Varying a minibinder against ribosomal protein uL18

The binder covered a patch of beta strands and flanking loops on the bacterial large ribosomal subunit protein uL18. Aromatic, aliphatic and small polar side chains shared this surface with several arginines and lysines, and two helices of the 69-residue minibinder lay against it.

Target sequence: MPNSIESRLRRARQTRAKIAELKVVRLAIHRSNSHIYAQLIDGSGSKVLASASTLEPELRKELPNGGTVTAAAVVGKRVAEKARGLGIETVAFDRSGFKYHGRVKALADAARENGLKF

Starting binder sequence: PPEDPEEVEARYRRILRTMRHYLRIERRQALFSGSAEVRRSSREGLRLLTELYRDRRRDFAGFLRRVAQ

The two are predicted to dock like this:
Amino acid sequence: MPNSIESRLRRARQTRAKIAELKVVRLAIHRSNSHIYAQLIDGSGSKVLASASTLEPELRKELPNGGTVTAAAVVGKRVAEKARGLGIETVAFDRSGFKYHGRVKALADAARENGLKF
Amino acid sequence: PPEDPEEVEARYRRILRTMRHYLRIERRQALFSGSAEVRRSSREGLRLLTELYRDRRRDFAGFLRRVAQ
């Protein structure tokens, strides 16, 4: 395929459109070198239902270094607990362009261990 | 992980664009949701995600400096 980059971009657009059509809640993540942030987005893609991050004052006290695998796991647990409080069990995981390893994987694993299905 | 600086730069730019998209959602909710609880929650989310966005921009600026030098 001479245009593999364009094929990947087309697939990404198609995947995002399919998620919106299915109306599934999305667990989206964002990170920097020092922090990680997770949010639950409704099926329409237009409403944030809940969030958790290493930037929260409570977690800053518990986790002075927000750039660790341990901190990401705490955020994953916290966002899963908030999802349960909203009656949300099944989500689509959105890596937001980050690779699935390290802190992103730790967050996802902890979210699954705490009740989220994806 | 990709080692090509152009691929790394493109990933930074895509991620920042995605973060701007979610910041826009939070901002609209903070200003225009009919629910006081959603407006309050969205103001906090907007504040925190804005801080992360700025932190990610600093990471990107550092990357660009290293590549340029």

Every structure and every effect on binding described here was computed, not measured. Each candidate carried one mutation in the binder and was compared with the template, meaning the best design so far.

The first candidate, with valine in place of Arg56, was predicted to bind far more tightly than the start. On the second helix, the arginine had touched the target's Ser32 and Phe98 but lay close to its Arg31. Valine kept only the Ser32 contact, so relief of charge repulsion probably explained the gain. This candidate became the template.

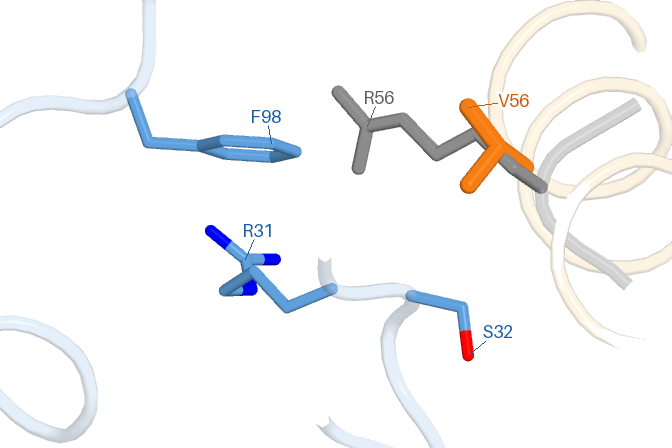
Valine (orange) in place of Arg56 (gray), with target Arg31, Ser32 and Phe98 (blue). The close-ups each come from a single predicted structure, whose polar contacts are dashed; some don't hold up in repeat predictions, and the text doesn't count them.

With glutamine in place of Leu52, predicted binding was sharply reduced. This second-helix leucine had nestled among the target's His30, Arg31, Ser32, His35, Tyr37 and Leu55. The candidate could not be placed reliably on the target, which suggested that a polar amide suited this enclosed spot poorly.

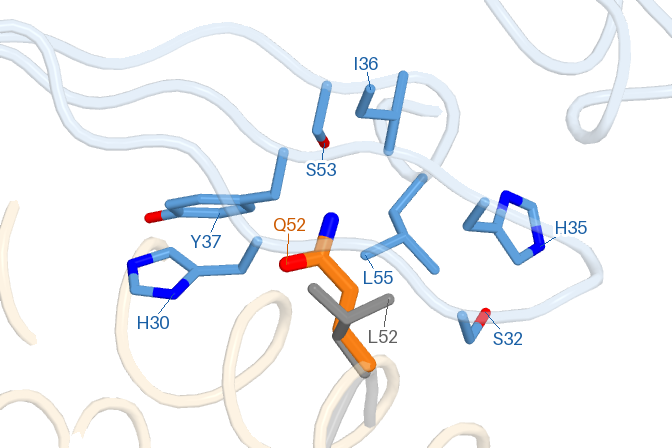
Glutamine in place of Leu52, overlaid on the template's pose, with target His30, His35 and Tyr37.

Leucine in place of Glu26 tightened the binder's modelled grip. The first-helix glutamate had hydrogen-bonded to target Tyr37 and rested against target Val48. Leucine kept only the latter contact, but plausibly avoided the cost of burying a charge beside a nonpolar residue. The mutation was carried forward.

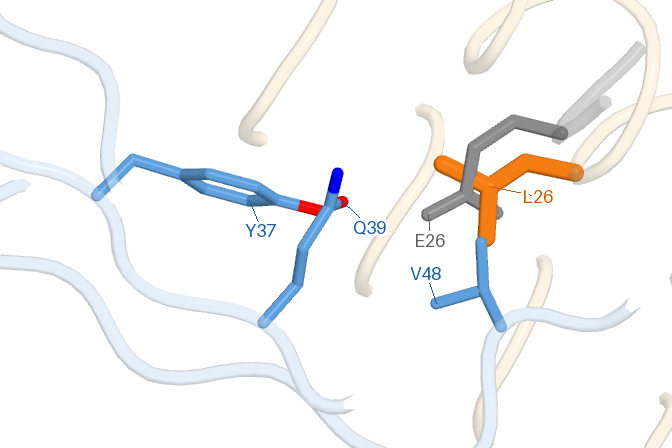
Leucine in place of Glu26, with target Tyr37, Gln39 and Val48.

Valine in place of the new Leu26 seemed to leave predicted complex formation unaffected. The shorter side chain only grazed the target's Gln39 and Val48, so being nonpolar may have mattered more here than a close fit. The template kept leucine.

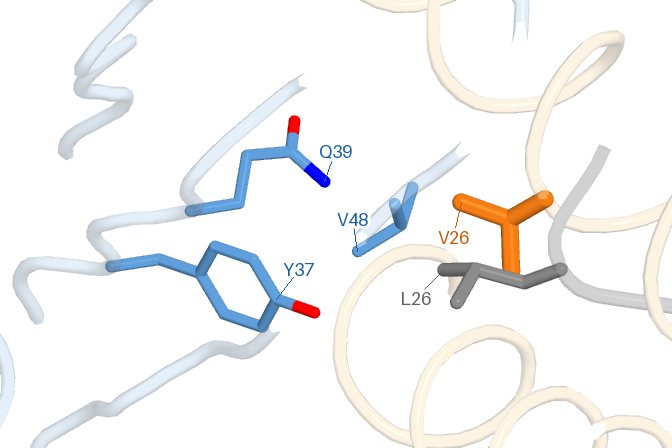
Valine in place of Leu26, with target Tyr37, Gln39 and Val48.

The candidate with glutamine in place of Tyr22 underperformed the template in predicted binding. The tyrosine, on the first helix, had leaned on target Ile41. Glutamine instead formed a hydrogen bond to target Gln39, apparently too little to repay the loss of the ring.

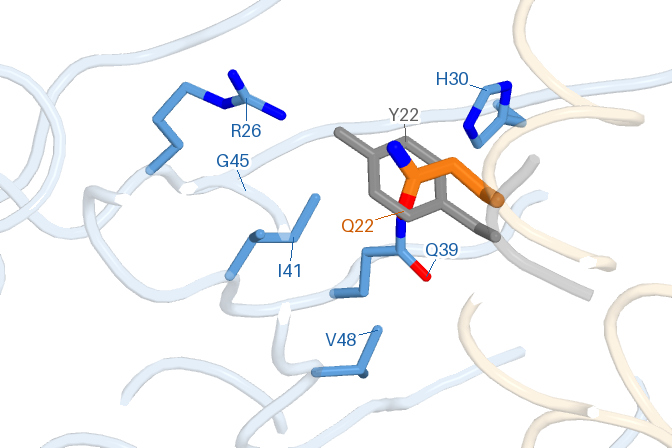
Glutamine in place of Tyr22, with target His30, Gln39 and Ile41.

Glutamine in place of Asp55 was predicted to be a roughly neutral change. At this second-helix position, both side chains touched target Ser32 and hydrogen-bonded to it, so the negative charge appeared dispensable. Aspartate stayed.

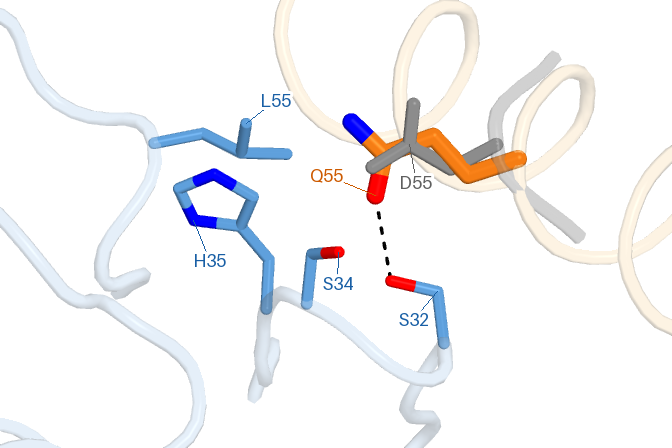
Glutamine in place of Asp55, with target Ser32, Ser34 and His35.

Tyrosine in place of Gln29 gave a computed complex far looser than the template's. The first-helix glutamine had lain against the target's Lys47 and Val48 and hydrogen-bonded to the Val48 backbone. No dependable arrangement emerged with tyrosine, perhaps because its bulky ring could not reproduce that bond.

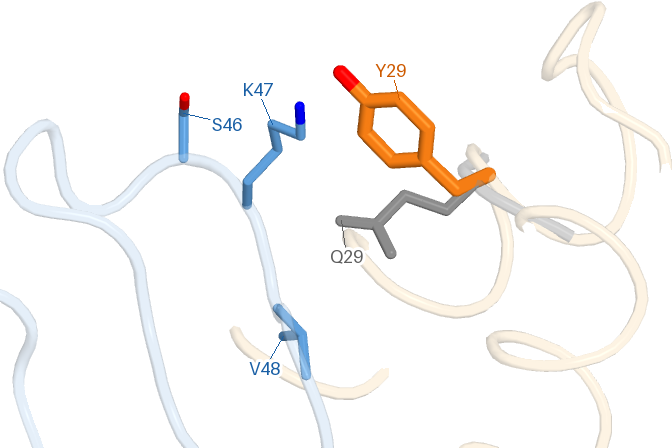
Tyrosine in place of Gln29, overlaid on the template's pose, with target Ser46, Lys47 and Val48.

With lysine in place of Ile25, predicted binding fell steeply. The first-helix isoleucine had rested on the target loop at Ser46 and Lys47, whereas lysine hydrogen-bonded to the backbone of target Gly45. Lost packing and a positive charge brought near Lys47 may both have contributed.

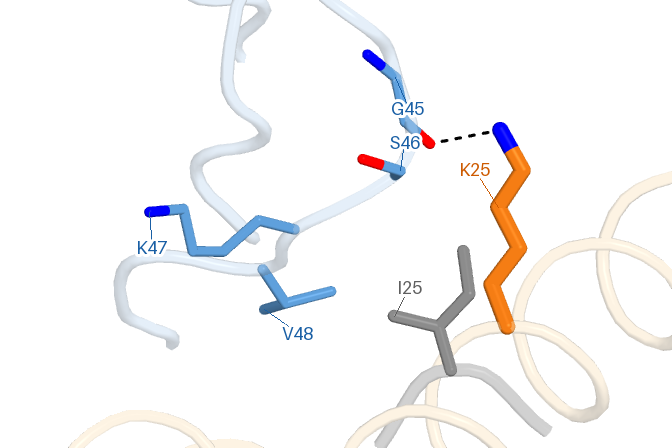
Lysine in place of Ile25, with target Gly45, Ser46 and Lys47.

Valine in place of Arg47 loosened the modelled grip. The second-helix arginine had only brushed target Pro57, and valine made no consistent contact with the target. The contacts did not explain this loss.

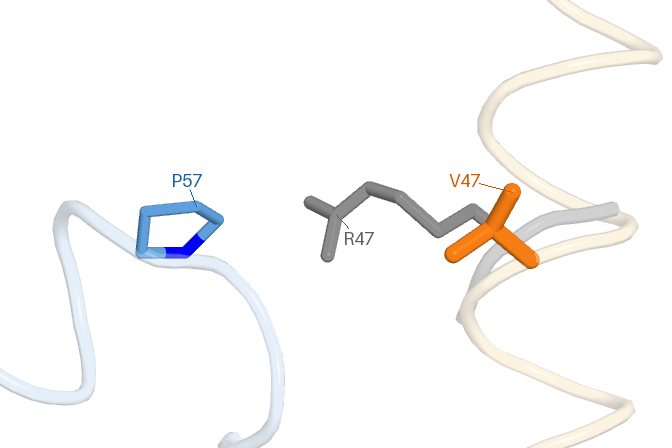
Valine in place of Arg47, with target Pro57.

Relative to the template, leucine in place of Tyr22 was predicted to strongly disfavor complex formation. Where tyrosine had pressed against target Ile41, leucine scarcely reached the target's His30, Gln39 and Ile41. Hydrophobicity alone seemed insufficient without the ring's length and flat shape.

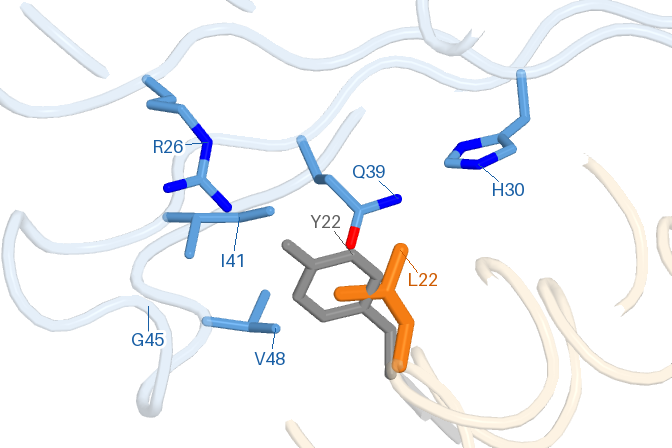
Leucine in place of Tyr22, with target His30, Gln39 and Ile41.

A candidate with leucine in place of Asp55 performed like the template in the predictions. It traded the hydrogen bond to target Ser32 for contact with target His35. Either the exchange was even or the position contributed little, and the mutation was not kept.

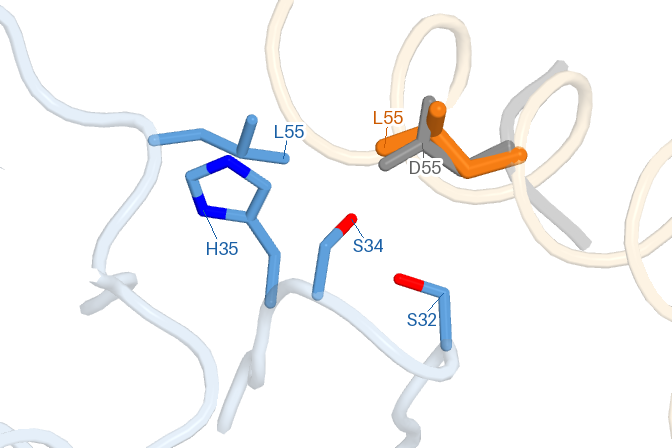
Leucine in place of Asp55, with target Ser32 and His35.

Arginine in place of Gln29 was expected to make a much worse binder. The hydrogen bond to the backbone of target Val48 disappeared, and arginine merely skimmed the target's Ser46 and Lys47. As with tyrosine, a larger side chain seemed unable to stand in for the well-placed amide.

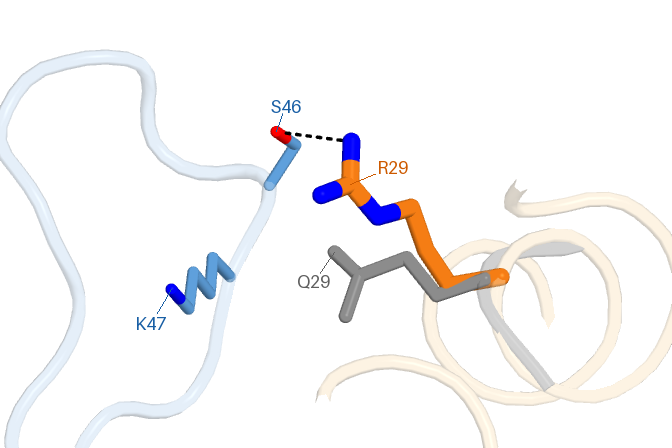
Arginine in place of Gln29, with the template overlaid on the new pose beside target Ser46 and Lys47.

The candidate with glutamate in place of Leu52 was predicted to bind far more loosely. Leucine had fitted among target residues including His30, His35 and Tyr37, while this candidate had no trustworthy binding position. Together with the glutamine result, this pointed to a site that needed a nonpolar occupant.

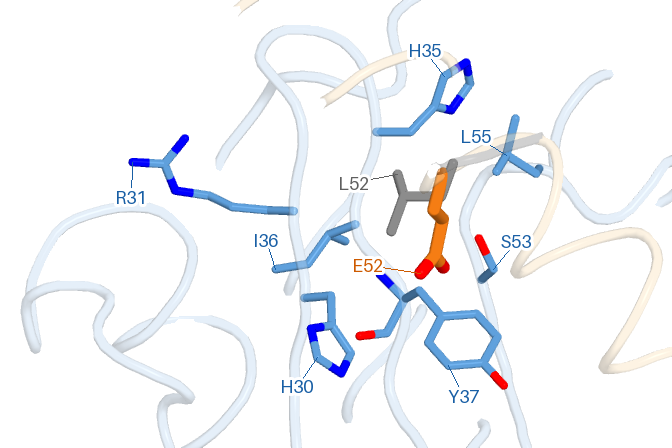
Glutamate in place of Leu52, overlaid on the template's pose, with target His30, His35 and Tyr37.

With glutamate in place of Asp55, computed binding was essentially unaltered. The longer acid preserved both the contact and the hydrogen bond with target Ser32, suggesting room for extra length. The template again retained aspartate.

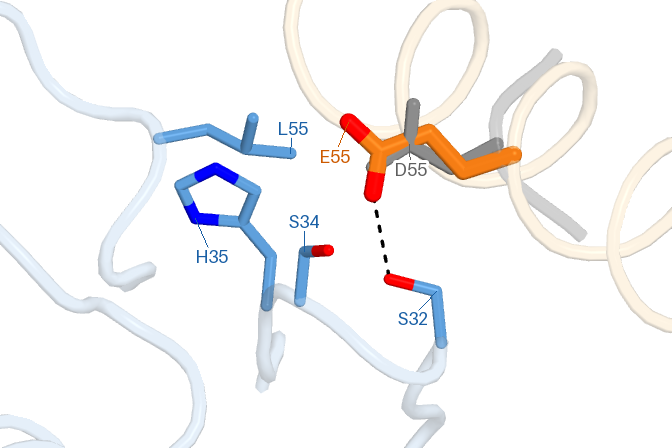
Glutamate in place of Asp55, with target Ser32, Ser34 and His35.

Asparagine in place of Ile15 strengthened the binder's predicted hold. Both residues lay against target Phe98 from the first helix, and a salt bridge between binder Glu3 and target Lys99 was lost, so the contacts offered no clear reason for the gain. This candidate became the template.

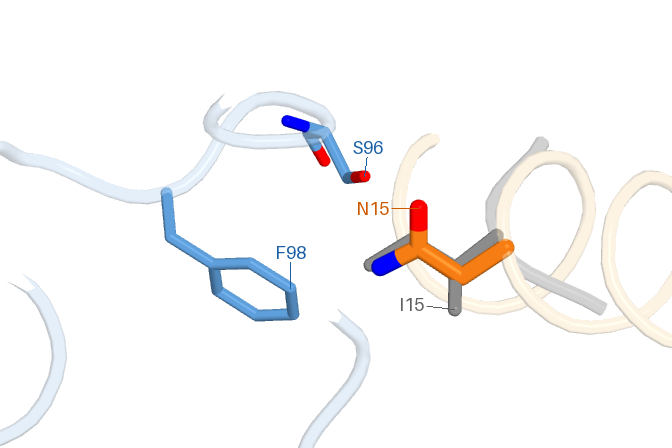
Asparagine in place of Ile15, with target Ser96 and Phe98.

On this new template, glutamine in place of Tyr22 again seemed to disfavor the modelled complex. Tyrosine had touched the target's Gln39 and Ile41, and glutamine reached only Gln39. Every replacement here had thus given up close contact with Ile41, a plausible common cause.

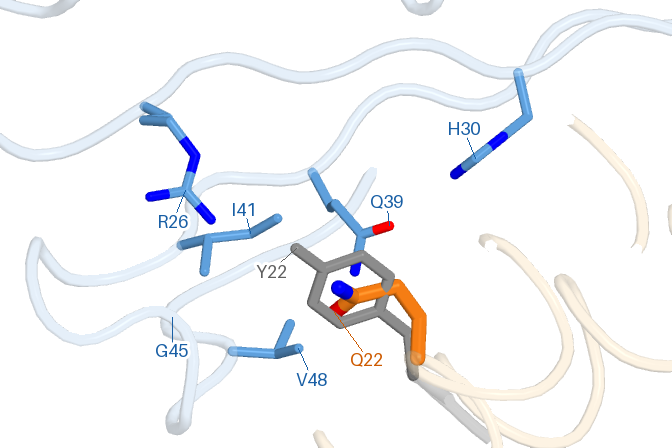
Glutamine in place of Tyr22, with target Gln39, Ile41 and Val48.

The best design overall carried asparagine in place of Ile15, leucine in place of Glu26 and valine in place of Arg56. It was predicted to bind far better than the start.

Final binder sequence: PPEDPEEVEARYRRNLRTMRHYLRILRRQALFSGSAEVRRSSREGLRLLTELYRDVRRDFAGFLRRVAQ

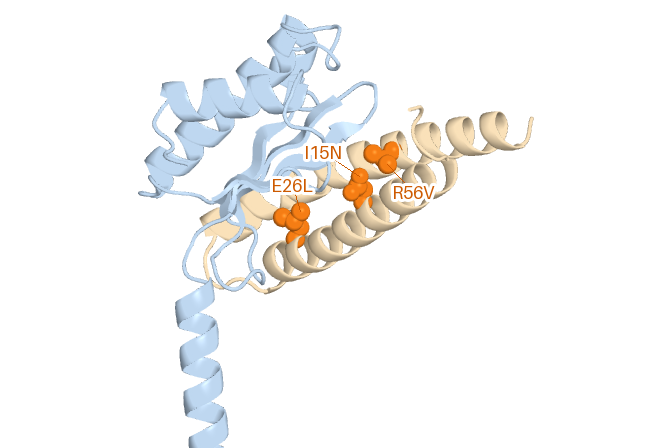
The whole final complex, with the target pale blue, the binder pale orange and the side chains that differ from the start as orange spheres.

The predictions favored a binder anchored by Leu52 among the target's His30, His35 and Tyr37, and by three first-helix residues: aromatic Tyr22 against target Ile41, aliphatic Ile25 on the target's Ser46 and Lys47, and Gln29 with its amide bonded to the backbone of target Val48. They also preferred an aliphatic residue to glutamate at binder position 26 and a small uncharged one to arginine at 56, along with Asn15 and Arg47 for less evident reasons. Binder position 55 accepted acidic, amide and aliphatic side chains alike.

The choices to avoid in the binder, by these predictions, were a positive charge beside target Arg31, polar residues at 52, lysine at 25, smaller nonaromatic residues at 22 and larger ones at 29. On this surface, a new hydrogen bond did not appear to make up for lost packing.